# Fitting a minibinder to a Rap1a domain protein

This site on a Rap1a immunity protein domain-containing protein from Pseudomonadota poses a problem of mixed chemistry. Its helices present nonpolar side chains and exposed glycines among polar and charged groups, so a binder must cover greasy surface without stranding hydrogen-bonding partners.

Target sequence: MNLFRKLMFILLFSGLLNSNAVLAEDEPEILSAGELLASCEEGYAPGAPNQYCMRYVFGLVQTVLGLQQADGSAPIFCIDPQVVRLEAATENVMAYLRSQSSRANDEAQIIVVEALNKNYPCPATGGQI

Starting binder, with 67 residues and three helices: MSEKRLKIILKVIAKFNRLDNPIEREMADLFMAGLYGGDKEAWEKFLKLKEEYAPILAKELEEEKQQ

Computed backbone of the complex, before any changes:
Amino acid sequence: MNLFRKLMFILLFSGLLNSNAVLAEDEPEILSAGELLASCEEGYAPGAPNQYCMRYVFGLVQTVLGLQQADGSAPIFCIDPQVVRLEAATENVMAYLRSQSSRANDEAQIIVVEALNKNYPCPATGGQI
Amino acid sequence: MSEKRLKIILKVIAKFNRLDNPIEREMADLFMAGLYGGDKEAWEKFLKLKEEYAPILAKELEEEKQQ
């Protein structure tokens, strides 16, 4: 059996393992907009979003704020937690996700950042001369 | 913010902002207990965890910028 045939047997076994294991190496799966919305809709009642949905929206807000502070960039959205309850922000995000059903395969964080920007725009600093 | 910089930030968000991130989950629970429930100890724990999370995010942002 020559070197190519030995390598072909090794590749067959490695290929199956590589196809099933190596290509899936510990990278976290990126949550889709459709998957997020499905999680948010579980047991949903108006005014009472489920805990997982509220945790996702809260976590995104905190992560964005932390990254913008580290980057020194201007805020993408402006939410006052003394005025805006997490339930209300979560419901506004859910409404936007429903309106974007054609983008269910898009990454969830893209759609949620859009939702927060639209619902909670930052004050304009325009009018500077 | 440049399109390149926003793309990097969104990529880091995708890595951290998941339904199963234990740090974000704990921060959310402490926030709600503290701000909504009036639990002062939970509020202090939230602020401390937020301070601990900030350098983790800053490190990941810098690593992503170098890719």

All structures and binding effects here are computed, and would need confirming by experiment.

Each candidate is compared with the reference, the best design so far. Target residues are labelled as such, and all others belong to the binder.

## L57Y

The prediction for L57Y is essentially unchanged binding. Leu57, in helix 3, lies against target Thr63, Gly66 and Leu67. Tyrosine keeps the first two contacts and loses the third, so the ring seems tolerated without offering an advantage. Leucine stays.

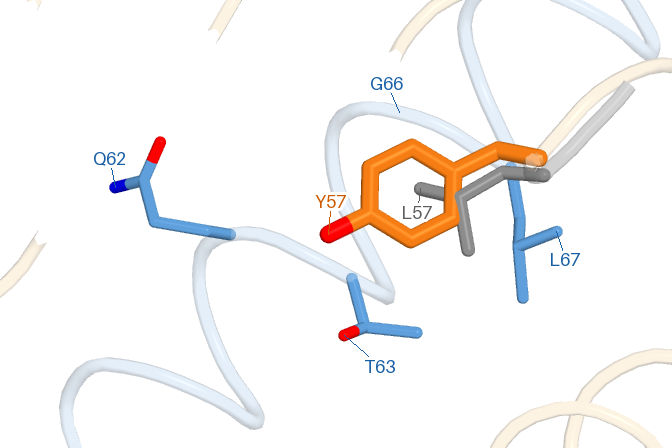
L57Y, with the old side chain gray, the new one orange, and target Gln62, Thr63, Gly66 and Leu67 blue. Only one of the repeated predictions is pictured each time, with dashes for its possible hydrogen bonds; the text follows the consensus of the predictions, so the two can differ.

## F16N and K50S

F16N with K50S probably impairs binding severely, according to the modelling. Phe16 in helix 1 only grazes target Thr63, as Lys50 in helix 3 does target Gln62. The candidate cannot be placed reliably, and these marginal contacts do not explain why.

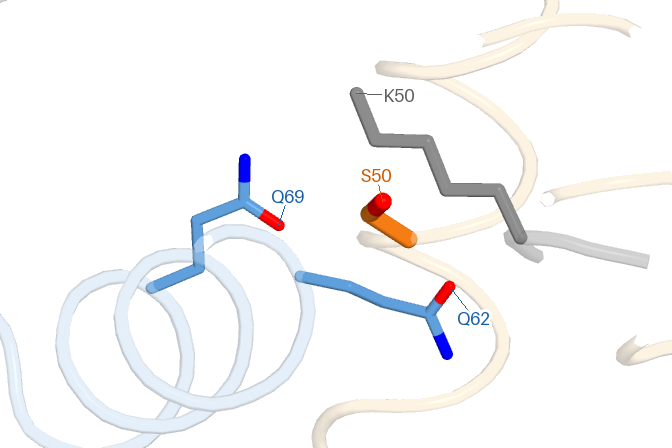
K50S beside target Gln62 and Gln69.

## A14L and K50N

Here A14L and K50N are evaluated, giving a much looser predicted binder. Ala14, in helix 1, rests on target Ile30, while Lys50 is peripheral. Leucine may crowd a space suited to a methyl group, but no dependable structure emerges, and K50N could also contribute.

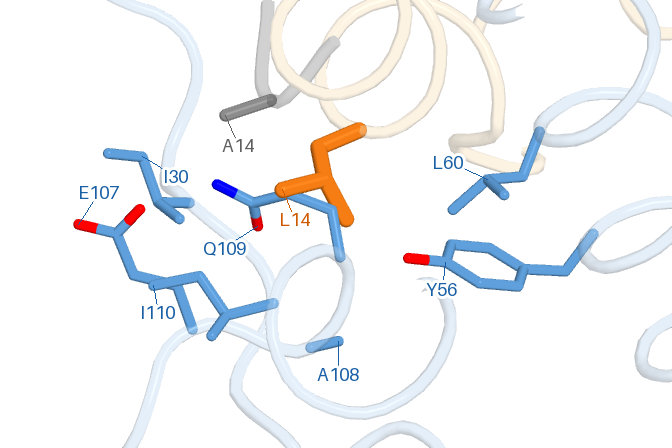
A14L laid onto the reference pose, near target Ile30, Tyr56 and Gln109.

## R18M and F46M

For R18M with F46M, the prediction is greatly reduced binding. Loop residue 18 moves from target Pro28 to target Tyr56, while residue 46 in helix 3 nearly loses target Phe58. The binder shifts, and Asn17 loses its side-chain contacts with target Tyr56. Either substitution could be responsible.

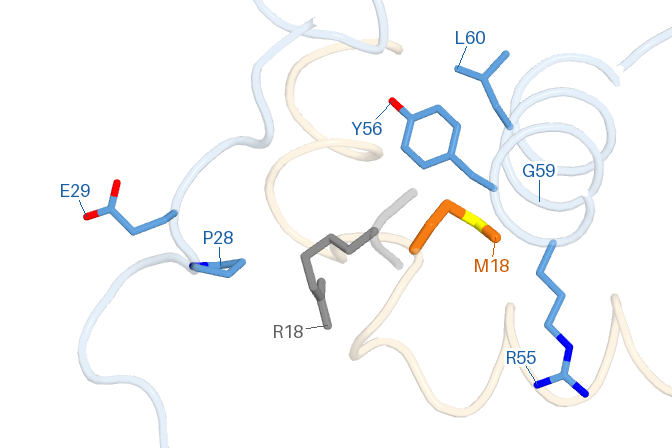
R18M near target Pro28, Arg55 and Tyr56.

## F31Y

F31Y is expected to improve binding. Either ring at this helix 2 position sits against target Phe58 and Pro81, and the added hydroxyl has no evident partner. The benefit may be indirect: Met27 reaches target Phe58, and Asn17 trades a hydrogen bond to the side chain of target Tyr56 for one to the backbone of target Leu60. This candidate becomes the reference.

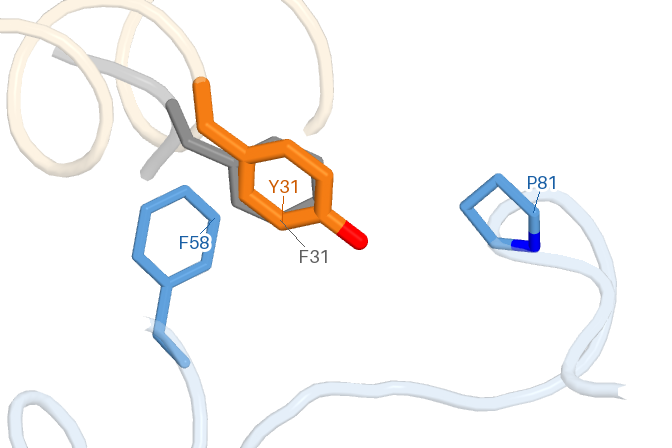
F31Y beside target Phe58 and Pro81.

## L6Y and M27Y

The candidate carrying L6Y and M27Y binds much more loosely in the model. Tyr6 in helix 1 settles against target Ile76 and Val113, and Tyr27 in helix 2 retains methionine's contacts with target Phe58 and Gln62. However, Asn17 loses its hydrogen bonds to the target backbone, suggesting that added bulk disturbs the fit elsewhere.

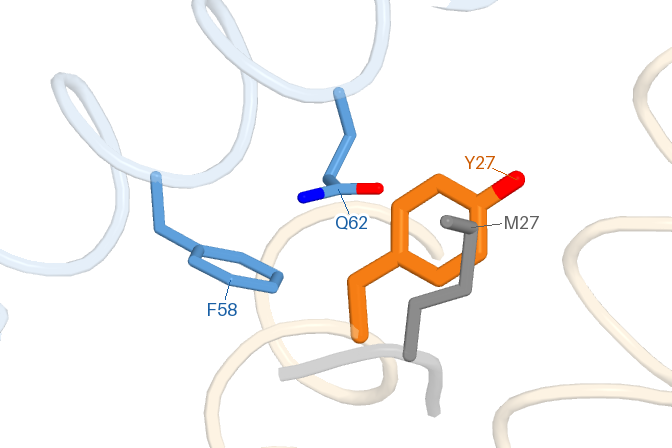
M27Y beside target Phe58 and Gln62.

## L61R

The computed verdict on L61R is a large loss of binding. Leu61, in helix 3, covers target Leu67 and Asp71. Arginine could in principle pair with that aspartate, yet no reliable complex emerges. Compact nonpolar packing probably matters more here than complementary charge.

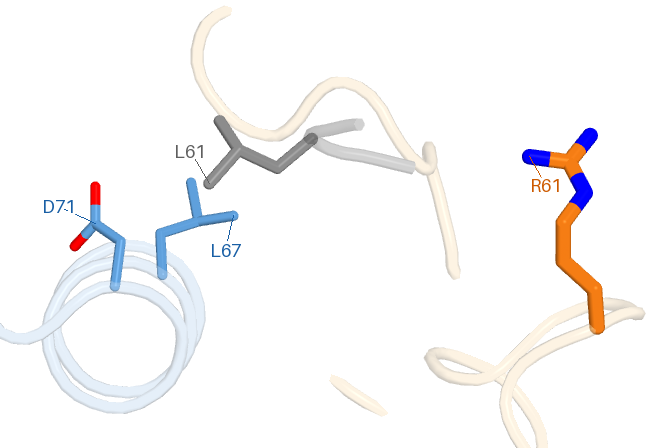
L61R laid onto the reference pose, beside target Leu67 and Asp71.

## F16R and L35A

F16R with L35A is expected to impair binding. Position 16 still only brushes target Thr63, while alanine at 35 in helix 2 gives up leucine's contact with target Pro81. Ile13 also leaves target Leu60. The cost cannot be assigned to either substitution alone.

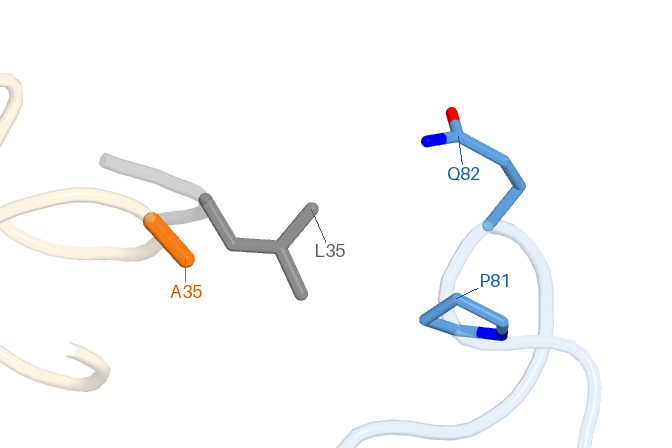
L35A near target Pro81 and Gln82.

## F46T

Evaluating F46T gives a far looser predicted binder. Phe46 lies against target Phe58 and Gln62, whereas the short, polar threonine makes no lasting contact. Leu10 and Asn17 also lose hydrogen bonds to the target, so the ring may both cover this patch and help seat the binder.

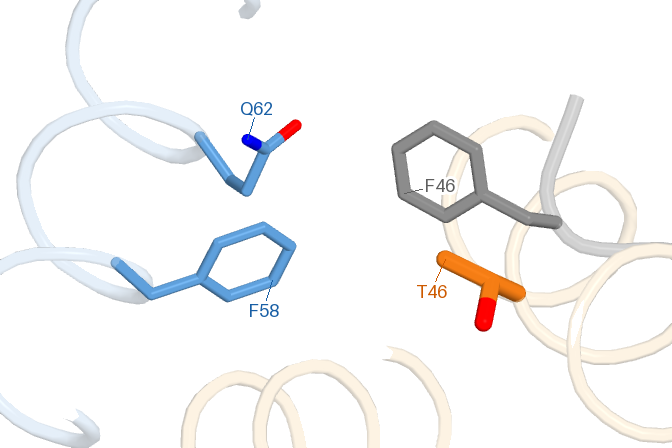
F46T beside target Phe58 and Gln62.

## A14Y and F46N

For A14Y with F46N, the prediction is sharply reduced binding, with no trustworthy pose. Tyrosine adds bulk where Ala14 skims target Ile30 and Gln109, and asparagine removes the ring that meets target Phe58. Given F46T, losing that ring could be sufficient.

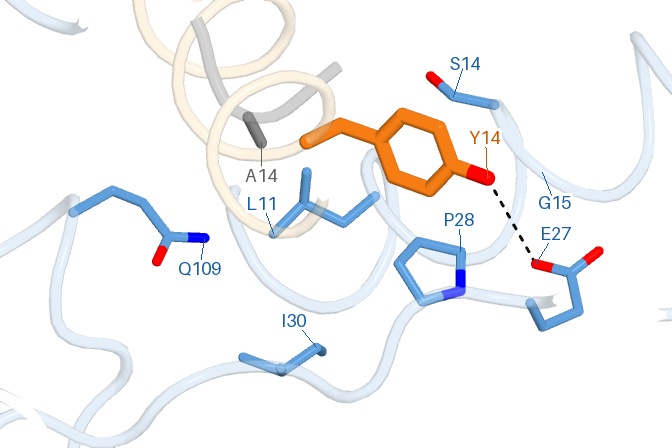
A14Y near target Pro28, Ile30 and Gln109.

## L19E and L57F

L19E with L57F probably weakens binding greatly, the model suggests. Loop residue 19 still touches target Tyr52, and Phe57 keeps leucine's partners, so direct contacts explain little. Elsewhere, Asn17 loses its bond to the backbone of target Leu60, and Tyr31 leaves target Pro81.

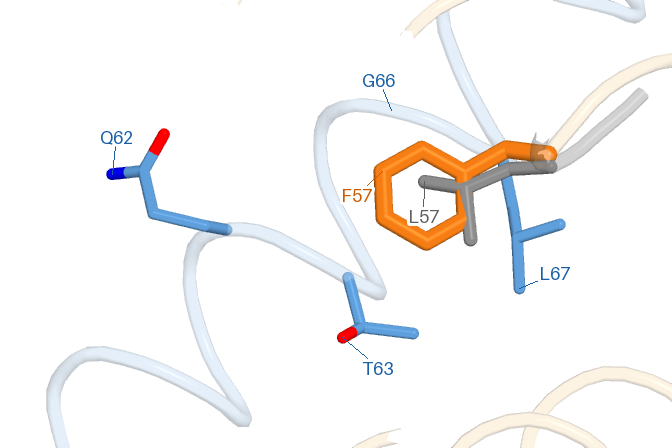
L57F near target Thr63, Gly66 and Leu67.

## I13V and Y36W

With I13V and Y36W under evaluation, modelled binding is looser. Valine, a carbon smaller than Ile13 in helix 1, no longer reaches target Val64. In helix 2, tryptophan keeps target Arg85 but loses the hydrogen bond from Tyr36 to the backbone of target Leu86. Both losses plausibly contribute.

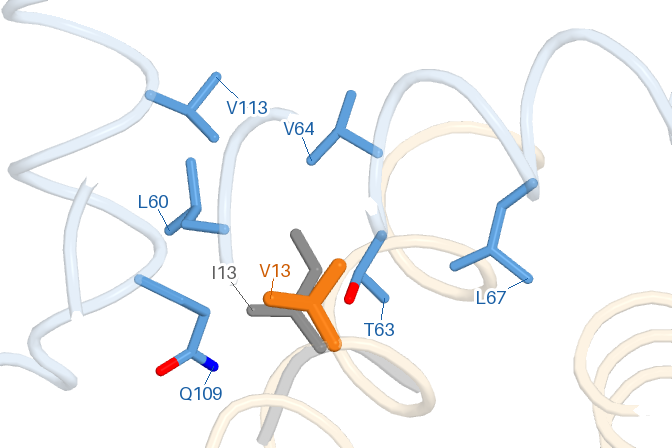
I13V among target Leu60, Val64 and Gln109.

## R25E and A28Y

The prediction for R25E with A28Y, both in helix 2, is enhanced binding. Ala28 touches only target Phe58, whereas tyrosine also lies along target Arg55 and hydrogen-bonds to target Gln51, using both ring and hydroxyl. Position 25 hardly contacts target Arg55 before or after, and that arginine switches its salt bridge from Asp29 to Glu24. The substitutions' effects are not separated, and both enter the reference.

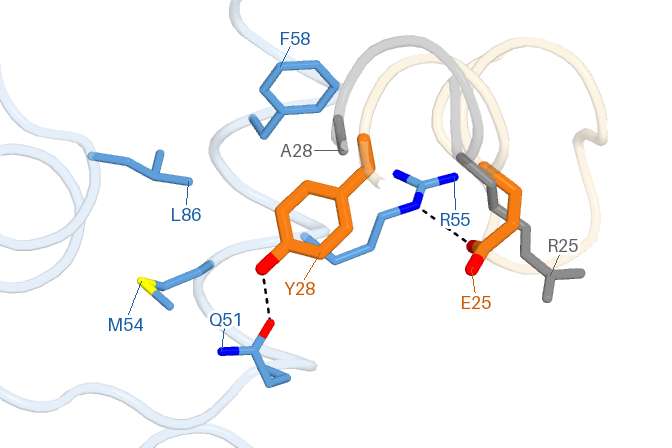
A28Y and R25E near target Gln51, Arg55 and Phe58.

## Y36F and L57A

Y36F with L57A is expected to impair binding severely. Without its hydroxyl, residue 36 loses hydrogen bonds to target Glu87 and the backbone of target Leu86. Alanine at 57 falls short of target Thr63. Polar anchoring and packing thus shrink together, and either may matter.

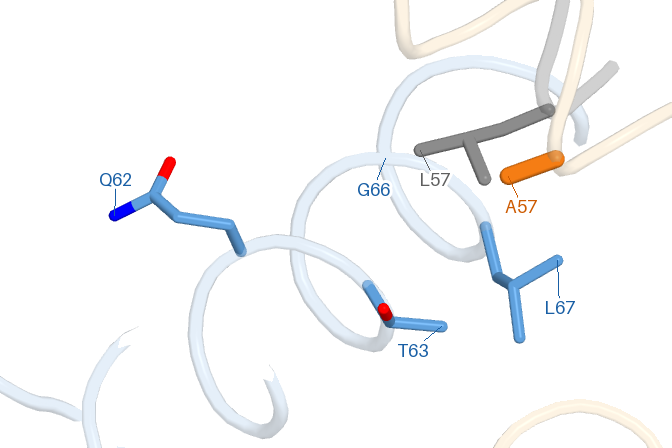
L57A near target Thr63, Gly66 and Leu67.

## N17L

Here N17L is evaluated, and the computed result is much looser binding. From its loop, Asn17 hydrogen-bonds to target Arg55 and the backbone of target Tyr56. The similarly sized leucine still fits against target Gly59 and Leu60 but cannot make those bonds, suggesting that the amide is what counts.

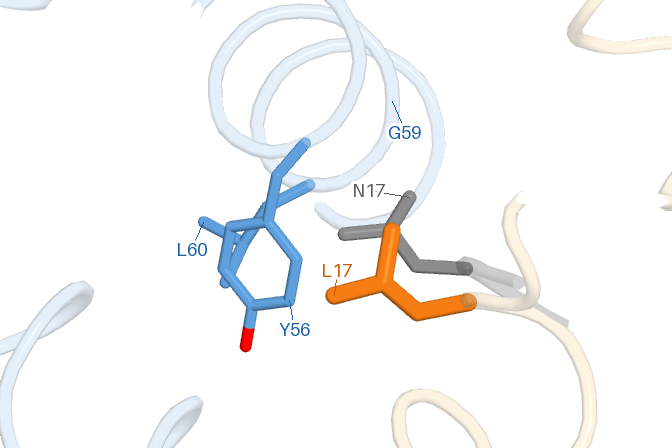
N17L near target Tyr56, Gly59 and Leu60, with the old binder laid onto the new pose.

## R5L

The computed verdict on R5L is little change in binding. Arg5, in helix 1, forms a salt bridge with target Asp71, whereas leucine simply leans on it. Lys65 picks up a bridge to the same aspartate, which may compensate. Arginine stays.

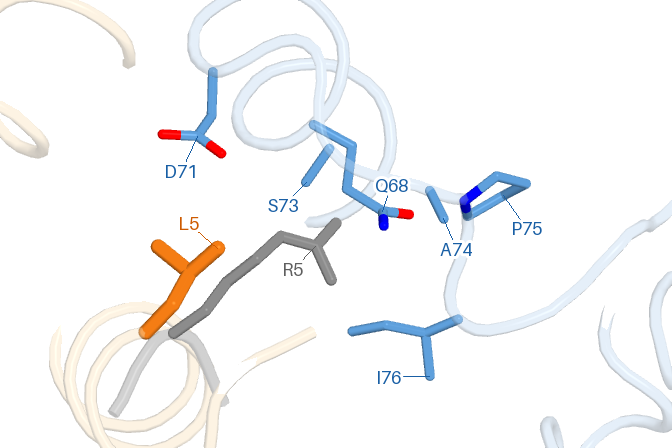
R5L near target Asp71 and Ser73.

## L35F

L35F is expected to make no real difference to binding. Leucine now only skirts target Pro81 and Gln82, and phenylalanine merely brushes the proline, apparently finding no further surface to cover. The reference is unchanged.

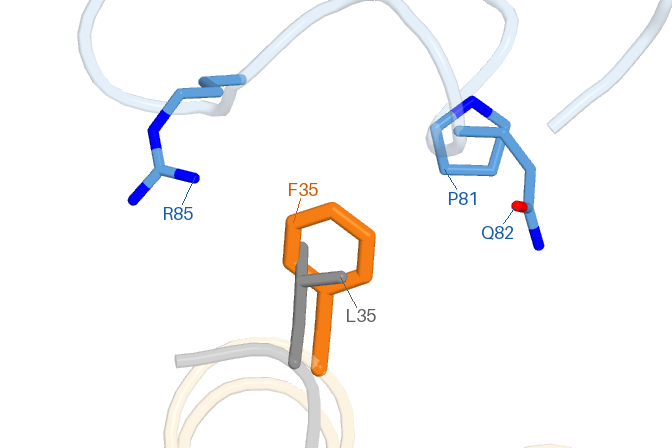
L35F near target Pro81, Gln82 and Arg85.

## L19P and E24L

The candidate with L19P and E24L is a tighter predicted binder. Proline gives up contact with target Tyr52 but may stiffen the loop. Leu24, in helix 2, still covers target Gly59, while glutamate's bonds to target Arg55 and Thr63 disappear, and Asp29 regains the salt bridge to that arginine. A nonpolar cover may suit the glycine better, although neither substitution is tested alone. Both are carried forward.

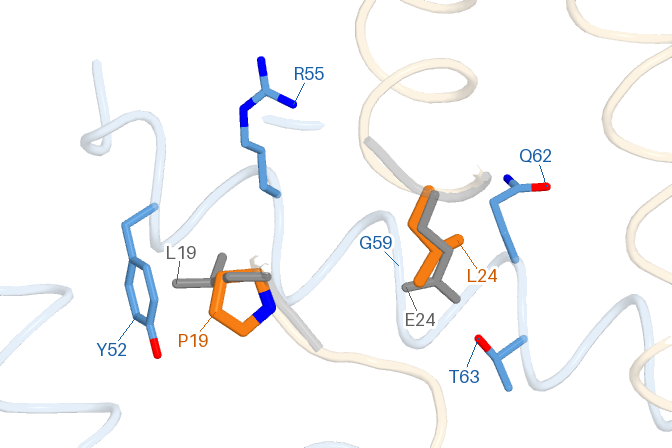
E24L and L19P near target Tyr52, Arg55, Gly59 and Thr63.

## L24F and A58S

For L24F with A58S, the prediction is greatly reduced binding. Residue 24 still covers target Gly59, and residue 58 in helix 3 still scarcely meets target Ala70. Tyr53 loses its packing against target Thr63, perhaps through crowding by the new ring, but the contacts leave the cause uncertain.

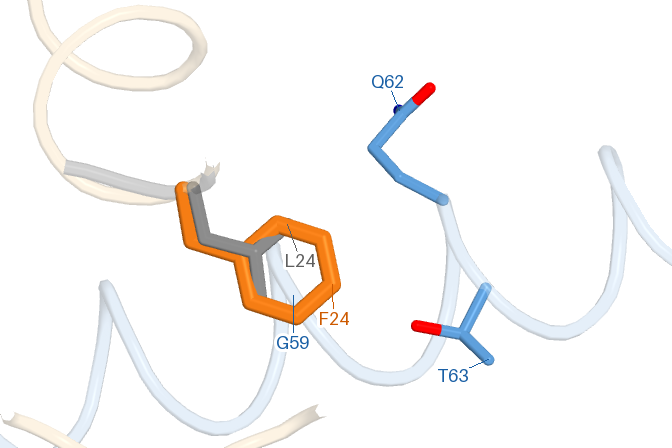
L24F near target Gly59, Gln62 and Thr63.

## What this target wants

The best design carries L19P, E24L, R25E, A28Y and F31Y, and is predicted to bind far better than the starting binder.

Final sequence: MSEKRLKIILKVIAKFNRPDNPILEEMYDLYMAGLYGGDKEAWEKFLKLKEEYAPILAKELEEEKQQ

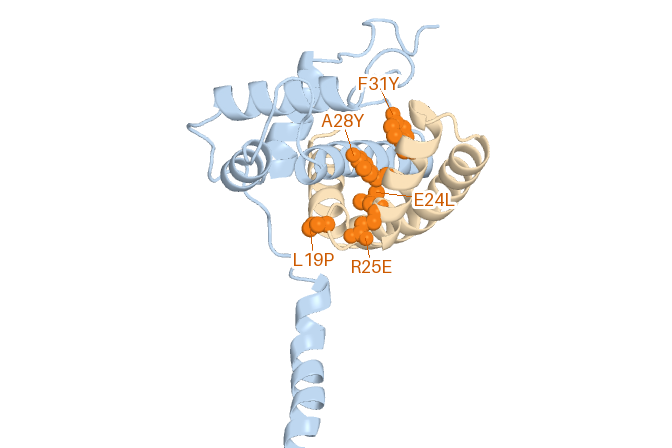
The final complex, with the target pale blue, the binder pale orange and the substituted side chains as orange spheres.

The predictions favor nonpolar packing along the target helix that carries Phe58, Gly59 and Leu67. Aromatic rings at binder positions 28, 31 and 46 gather around the phenylalanine, with tyrosine preferred at 31 and Tyr28 also bonding to target Gln51. Leu24 covers the glycine, Ile13 reaches target Leu60 and Val64, and Leu57 and Leu61 meet target Leu67. Polar groups are favored where they bond to the target backbone, most clearly the amide of Asn17 and probably the hydroxyl of Tyr36.

There is room for leucine at 5, phenylalanine at 35 or tyrosine at 57, though without predicted gain. The clearest things to avoid are removing the amide at 17, losing the ring at 46 and placing arginine at 61. Bulk at 14, rings at 24 or 27, and replacing Phe16 also look unfavorable, but that evidence comes only from paired substitutions.